Interviewer: An exposed tryptophan borders a patch of valines and alanines on our target, a sulfatase-modifying factor enzyme-like domain-containing protein from Rugosimonospora.

The target sequence is: MVWIPSGSCELGPVDGFWVDACPVTNQEFAAFTRETGYCPVACREAGQIQWRYPEGWDDHPVTDVSWVDAVAYAAWAGKALPTEAEWACAAHDALACDTGGAQPGGTRPVATGSPNGYGLYDVFGGVREWTADWHPIGGPVPLKVVKGGTRTGQPQPVHGHAGNIGFRCVVRTG

The starting 70-residue minibinder is: RRLRSERSRRFLSRLYRQLFPDEGKSPEEIERRIDRIVEDYVRRGGDEDDDQQIIAAVSAVLEERAARQA

Here is the predicted structure of the unmutated complex.
């Protein structure tokens, strides 16, 4: 993890916090599912009892996880999902580009690009990432903010999942 | 019924708090709600000695609730 000092970004002030330098990997997520027996949404929809990922992709970002799946991992790890403001502050000096994250044929290993000024990898060059914040669009439908594609947060259903959406975690000091 | 493993209880309590931060429930209230879900699962024939199955069952209930949250 890397330290992000207290400050303000476009989305308001944040207290200092620790953030994962990389998105959560398949190997890290597998440790969680095997220890707990947790079955992510994609695993349940496929009628499986154990979550799996492609051979040789241990260090690829985990994807096809719902917002609830990401929160469950974070809770297990003693961490949390970043707010949209925390994510934006951590990504502050990174070049924004439209990435989509995943390419035809899947993802790529974490940390294959250059880190930003804080030492974060794959902020805009990786998969899109879940945050803790509700998206204001969509009435009673529960939508969460996803970052990493554009500078504006994008709505995603809580139970939705896609091959280009993963996450990273934070630890807040009290 | 209560979960047998302290680790499993801690995980589910943390999960609950992070899924529903605006409810403002105390740790004790969260634990009672999780215990009620576990009791209902066991009452319906679930295996009370299998923490992994209990985690899966409780997590599924919490996910369904989160998906209905306004």
């Amino acid at each position: 993890m890397v330290w992000i000092p207290s400050g303000s970004c476009e989305l308001g002030p944040v207290d200092g916090f620790w953030v994962d330098a990389c998105p959560v990997t398949n190997q890290e997520f597998a440790a969680f599912t095997r220890e707990t027996g947790y079955c992510p949404v994609a695993c349940r929809e496929a009628g499986q009892i154990q979550w799996r990922y492609p051979e040789g992709w241990d260090d690829h970002p985990v994807t096809d996880v719902s917002w609830v799946d990401a929160v469950a991992y974070a809770a297990w790890a003693g961490k949390a999902l970043p707010t949209e403001a925390e994510w934006a502050c951590a990504a502050h000096d990174a070049l924004a580009c439209d990435t989509g994250g995943a390419q035809p044929g899947g993802t790529r290993p974490v940390a294959t690009g250059s880190p930003n000024g804080y030492g974060l990898y794959d902020v805009f060059g990786g998969v899109r990432e879940w945050t803790a914040d509700w998206h204001p669009i969509g009435g009673p439908v529960p939508l969460k903010v996803v970052k990493g594609g554009t500078r504006t947060g994008q709505p995603q259903p809580v139970h939705g999942h896609a091959g280009n959406i993963g996450f990273r975690c934070v630890v807040r000091t009290g | 019924r209560r979960l047998r493993s302290e680790r499993s209880r801690r995980f589910l309590s943390r999960l609950y708090r992070q899924l529903f931060p605006d409810e403002g429930k105390s740790p004790e209230e969260i634990e009672r709600r999780i215990d009620r879900i576990v009791e209902d699962y066991v009452r319906r024939g679930g295996d009370e000695d299998d923490d992994q199955q209990i985690i899966a069952a409780v997590s599924a209930v919490l996910e369904e609730r989160a998906a209905r949250q306004a």

How do they meet?

Designer: Binder helix 1 covers that patch, while helix 3 runs past the target loop around Gly37. Every structure and binding outcome here is a prediction, with no measurement behind it. Each variant is compared with its parent, the best design so far.

Interviewer: Binder Gln18 lies against target Val71, Ala75 and Ala80 and hydrogen-bonds to the Lys79 backbone. Binder Gln52 bonds to the target's Arg34 backbone beside Thr36 and Gly37. Does Q18R+Q52L compromise binding?

Designer: Yes, severely, by prediction. No reliable pose emerges. Losing those backbone bonds could explain it, but the substitutions can't be judged separately.

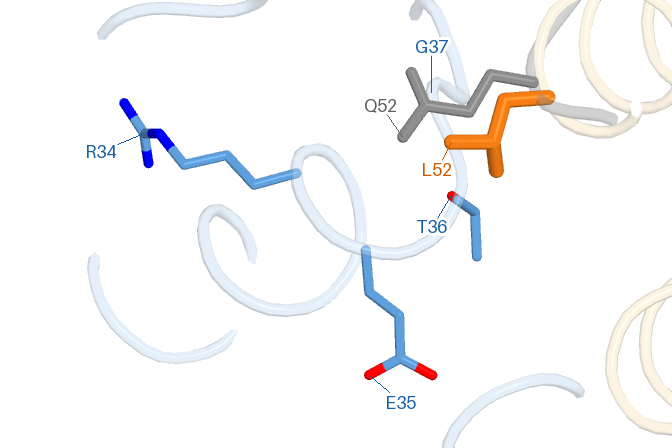
Q52L overlaid on the parent's pose near target Arg34, Thr36 and Gly37, with the old side chain gray, the new orange and target residues blue. Throughout, dashed lines are the polar contacts of just the one model drawn; only those that persist from model to model count as bonds in the text.

Interviewer: Q18E alone changes the glutamine bonded to target Lys79. Would you tag it better, worse or a tie?

Designer: Far worse, as modelled, again without a dependable pose. Glutamate has glutamine's shape but cannot donate a hydrogen bond, and its charge probably sits badly against backbone oxygen and small nonpolar groups.

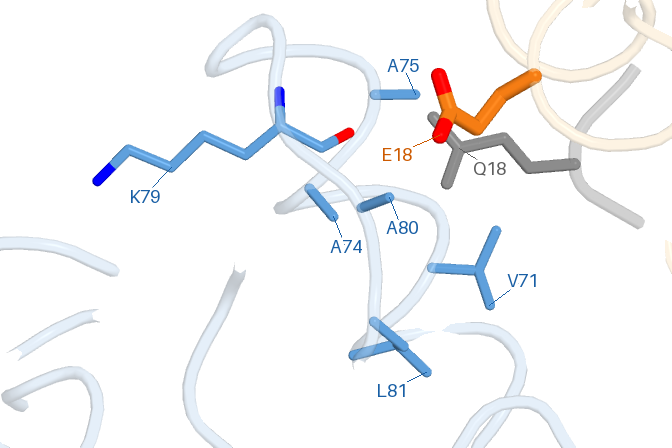
Q18E near target Val71, Ala75, Lys79 and Ala80.

Interviewer: Q52H replaces the glutamine bonded to target Arg34. Should it go into affinity maturation?

Designer: Yes, it is predicted to boost binding and becomes the parent. Binder His52 bonds to the target's Glu35 backbone instead, still resting on Thr36 and Gly37, and binder Ile55 gains contact with target Tyr38. A flat ring carrying a donor may suit this helix end.

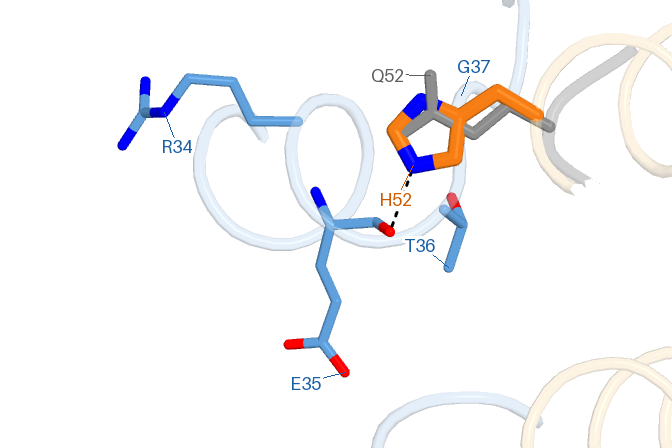
Q52H beside target Arg34, Glu35, Thr36 and Gly37.

Interviewer: Binder Arg14 bonds to the target's Ala75 backbone and touches Gly78. Would binding be better or worse after R14Q?

Designer: Neither, it is expected to be similar, so the parent stays. Glutamine only grazes target Ala75, suggesting the arginine's contacts contribute little.

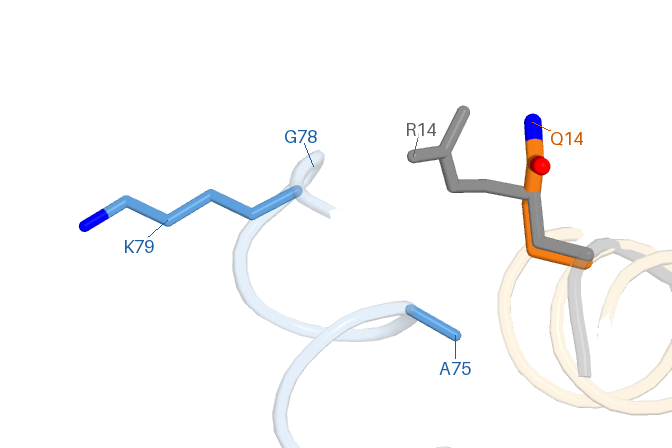
R14Q near target Ala75 and Gly78.

Interviewer: What is the expected outcome of H52G, which removes the ring beside target Glu35, Thr36 and Gly37?

Designer: Probably greatly diminished binding. Glycine loses the hydrogen bond and hardly reaches target Thr36 and Gly37. A new bond from binder Glu63 to target Ser66 apparently can't compensate, and glycine may also loosen the helix.

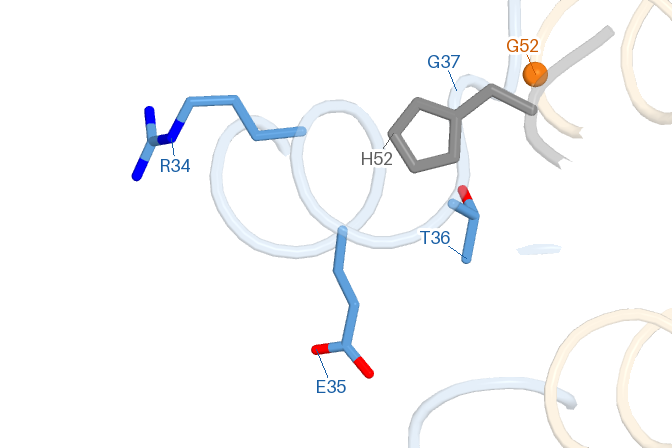
H52G beside target Glu35, Thr36 and Gly37.

Interviewer: Binder Ala67 rests on target His159, and binder Gln69 brushes target Trp134 and Pro142. Does A67I+Q69R compromise binding?

Designer: No, it matches the parent in the prediction and isn't kept. Isoleucine still meets target His159, and arginine settles against Trp134 and Pro142, while binder Glu63 leaves target Val41. Extra contact at the binder's tail seems worth little.

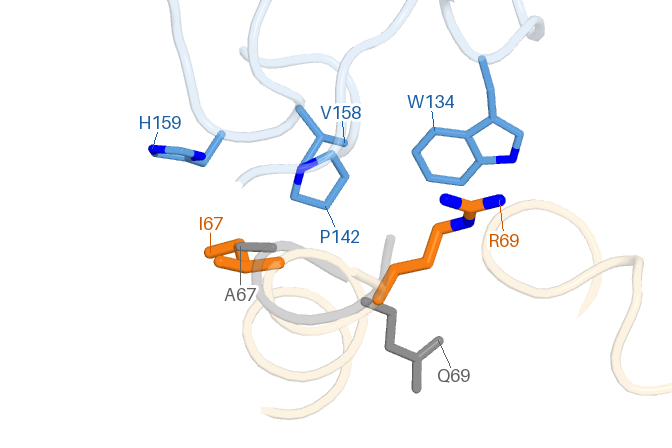
A67I+Q69R near target Trp134, Pro142 and His159.

Interviewer: L15I+A67Y changes that same alanine and binder Leu15, which covers target Val71 and Ala72. Better, worse or tie?

Designer: Worse, by a large computed margin. Tyrosine reaches target Val158 as well as His159, and binder Phe11 and Arg14 gain packing, but isoleucine loses target Val71. Its branching near the backbone may fit poorly, although the tyrosine could also be responsible.

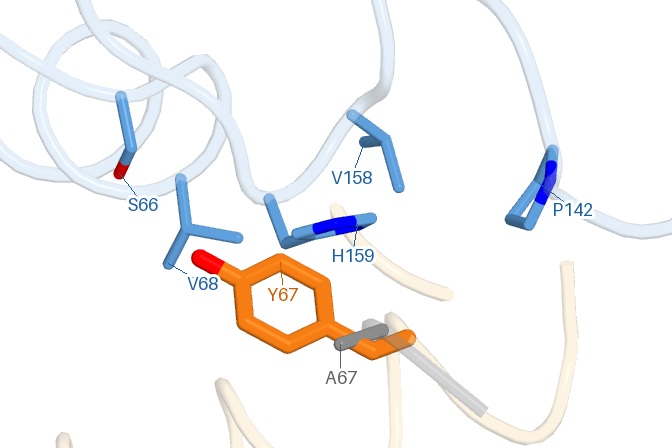
A67Y near target Val158 and His159.

Interviewer: Binder Ala56 and Ala60 scarcely reach target Gly37 and Arg44, respectively. Should A56Q+A60Q go forward?

Designer: Yes, modelled binding improves, making this the parent. Binder Gln56 bonds to the target's Gly37 backbone and touches Cys39, while binder Gln60 lies along target Arg44. Longer side chains probably bridge gaps, outweighing packing lost at target Val71, Tyr38 and Val41. The credit belongs to the pair.

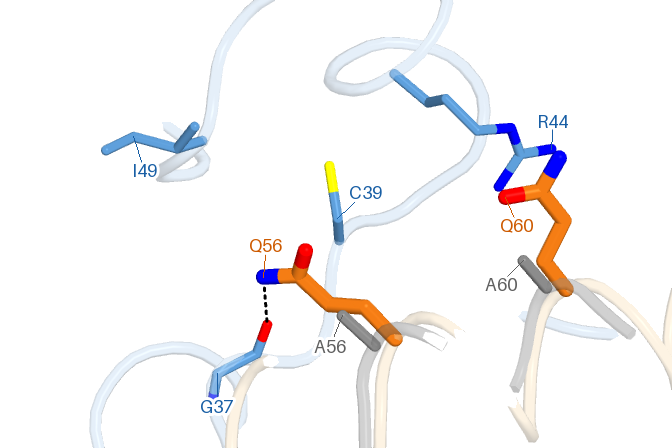
A56Q+A60Q beside target Gly37, Cys39 and Arg44.

Interviewer: Binder Phe11 nestles among target Phe32, Ala72, Ala75 and Trp76, and binder Gln18 still bonds to target Lys79. Better or worse after F11I+Q18L?

Designer: Much worse, the prediction suggests, with no trustworthy placement. Removing both an aromatic anchor and a hydrogen-bond donor plausibly unseats helix 1, though their shares are unknown.

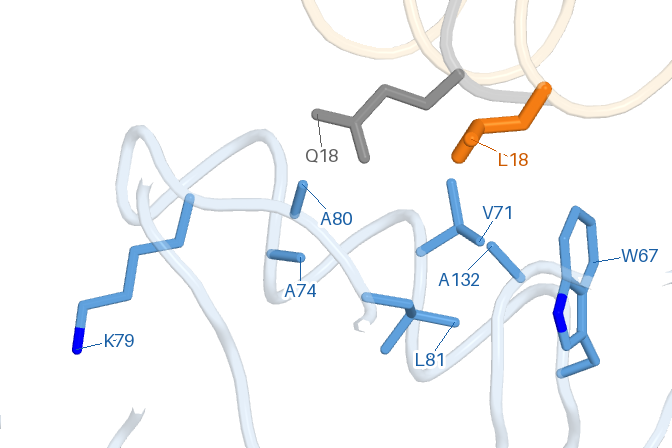
Q18L near target Val71, Lys79 and Ala80.

Interviewer: Binder Ser8 has no consistent contact, and binder Leu15 sits on target Val71 and Ala72. What do you expect from S8H+L15Y?

Designer: Improved binding is expected, and both are carried forward. Binder His8 bonds to the target's Glu35 backbone. Binder Tyr15 keeps leucine's contacts and bonds to the target's Val68 backbone. Binder Phe11 also gains target Thr36, and binder Glu63 bonds to and presses against target Tyr38. Adding hydrogen bonds while preserving packing probably helps, but neither substitution is isolated.

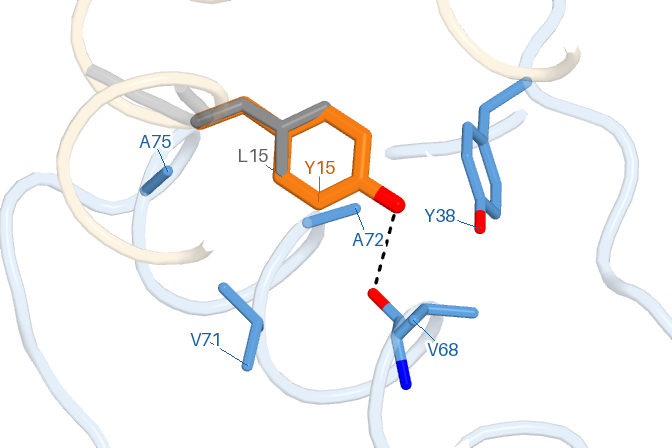
L15Y beside target Val68, Val71 and Ala72.

Interviewer: Binder Gln60 lies on target Arg44, while binder Ala66 skims target Val68, Pro142 and Val158. Does Q60V+A66L compromise binding?

Designer: No, computed binding is level, and the parent stands. Valine keeps target Arg44, and leucine meets Trp67, Trp134 and Val158. That gain may be cancelled elsewhere, since bonds to target Gly37 and His159 disappear, along with some packing at Tyr38.

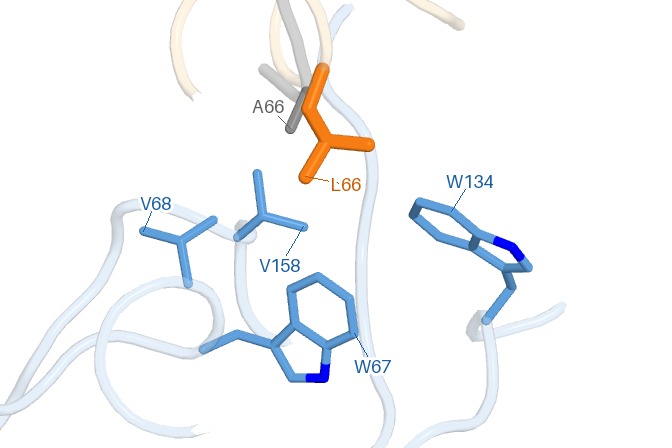
A66L near target Trp67, Trp134 and Val158.

Interviewer: In this parent, binder Gln69 leans on target Trp134. How would you tag Q69I?

Designer: A predicted tie, so glutamine stays. Isoleucine makes no lasting contact, which suggests this interaction is dispensable.

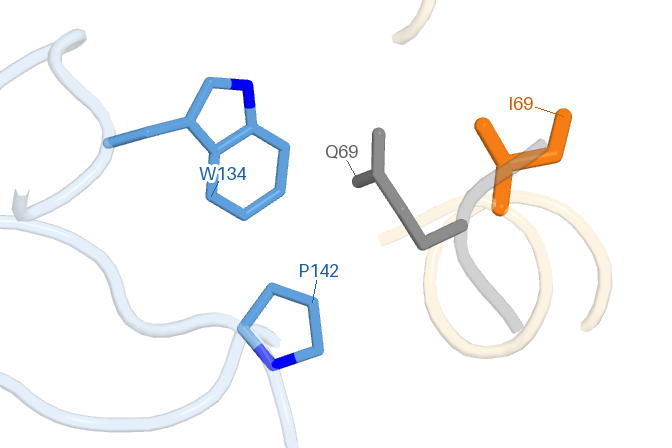
Q69I near target Trp134 and Pro142.

Interviewer: Binder Ala70 has no stable partner on the target. Should A70Q go into maturation?

Designer: It's optional, as modelled binding seems unaffected, and it is left out. Glutamine just brushes target Pro142, and the chain end is probably too mobile to matter.

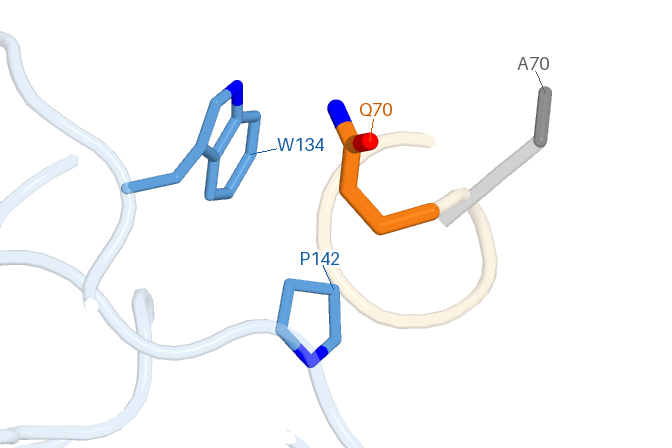
A70Q near target Trp134 and Pro142, with the parent overlaid on the variant's pose.

Interviewer: Q60V+A67L changes the residues resting on target Arg44 and His159. Would it bind better or worse?

Designer: Neither, by prediction, so the parent remains. Valine and leucine keep those respective partners, suggesting both positions tolerate different shapes.

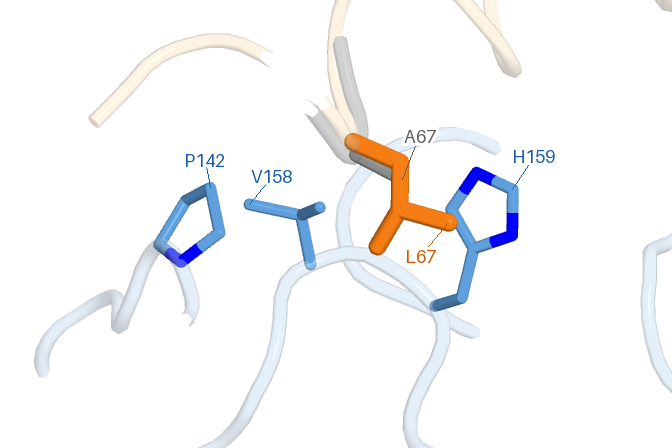
A67L near target Val158 and His159.

Interviewer: Binder Leu19 covers target Trp67, Val68 and Val71, and binder Gln56 bonds to target Gly37 beside Cys39. What is the expected outcome of L19K+Q56N?

Designer: Binding is predicted to fall sharply, leaving no credible pose. Lysine would bring charge onto a hydrophobic patch, and asparagine may be too short for the backbone bond. Either could be responsible.

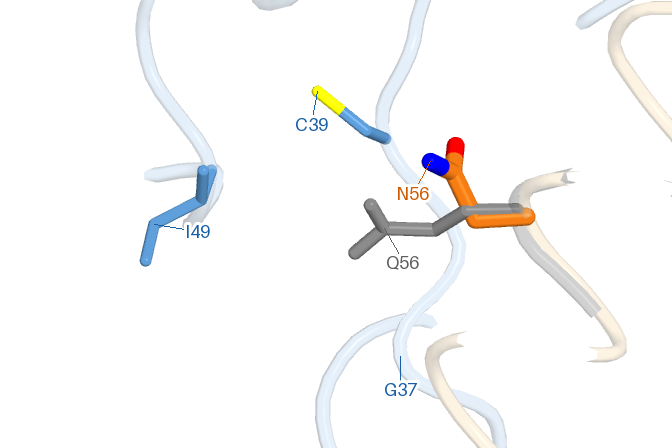
Q56N overlaid on the parent's pose near target Gry37 and Cys39.

Interviewer: Which design comes out best overall?

Designer: The one carrying S8H+L15Y+Q52H+A56Q+A60Q. Its predicted binding is far better than the starting design's, with a confidently modelled interface.

Its sequence is: RRLRSERHRRFLSRYYRQLFPDEGKSPEEIERRIDRIVEDYVRRGGDEDDDHQIIQAVSQVLEERAARQA

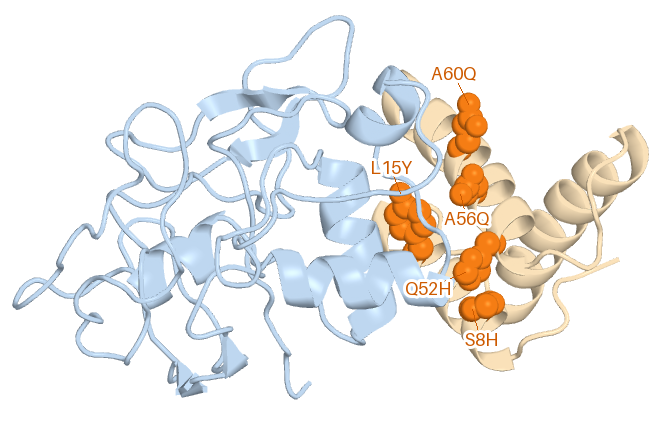
The final complex, with the target pale blue, the binder pale orange and side chains that differ from the start as orange spheres.

Interviewer: So what does this target want from a binder?

Designer: The predictions favor hydrophobic packing bordered by hydrogen bonds to the target's backbone. On binder helix 1, that means aromatic Phe11 and Tyr15 and nonpolar Leu19 over the patch, with donors at His8 and especially Gln18. On binder helix 3, they favor His52 against the target's helix end and Gln56 reaching the adjoining loop.

Binder positions 14, 60, 66, 69 and 70 look permissive, and 67 accepts aliphatic side chains without gain. The predictions argue most directly against glutamate at 18 and glycine at 52. Paired substitutions also caution, less conclusively, against isoleucine at 11 or 15, charge at 19, a shorter amide at 56 and tyrosine at 67.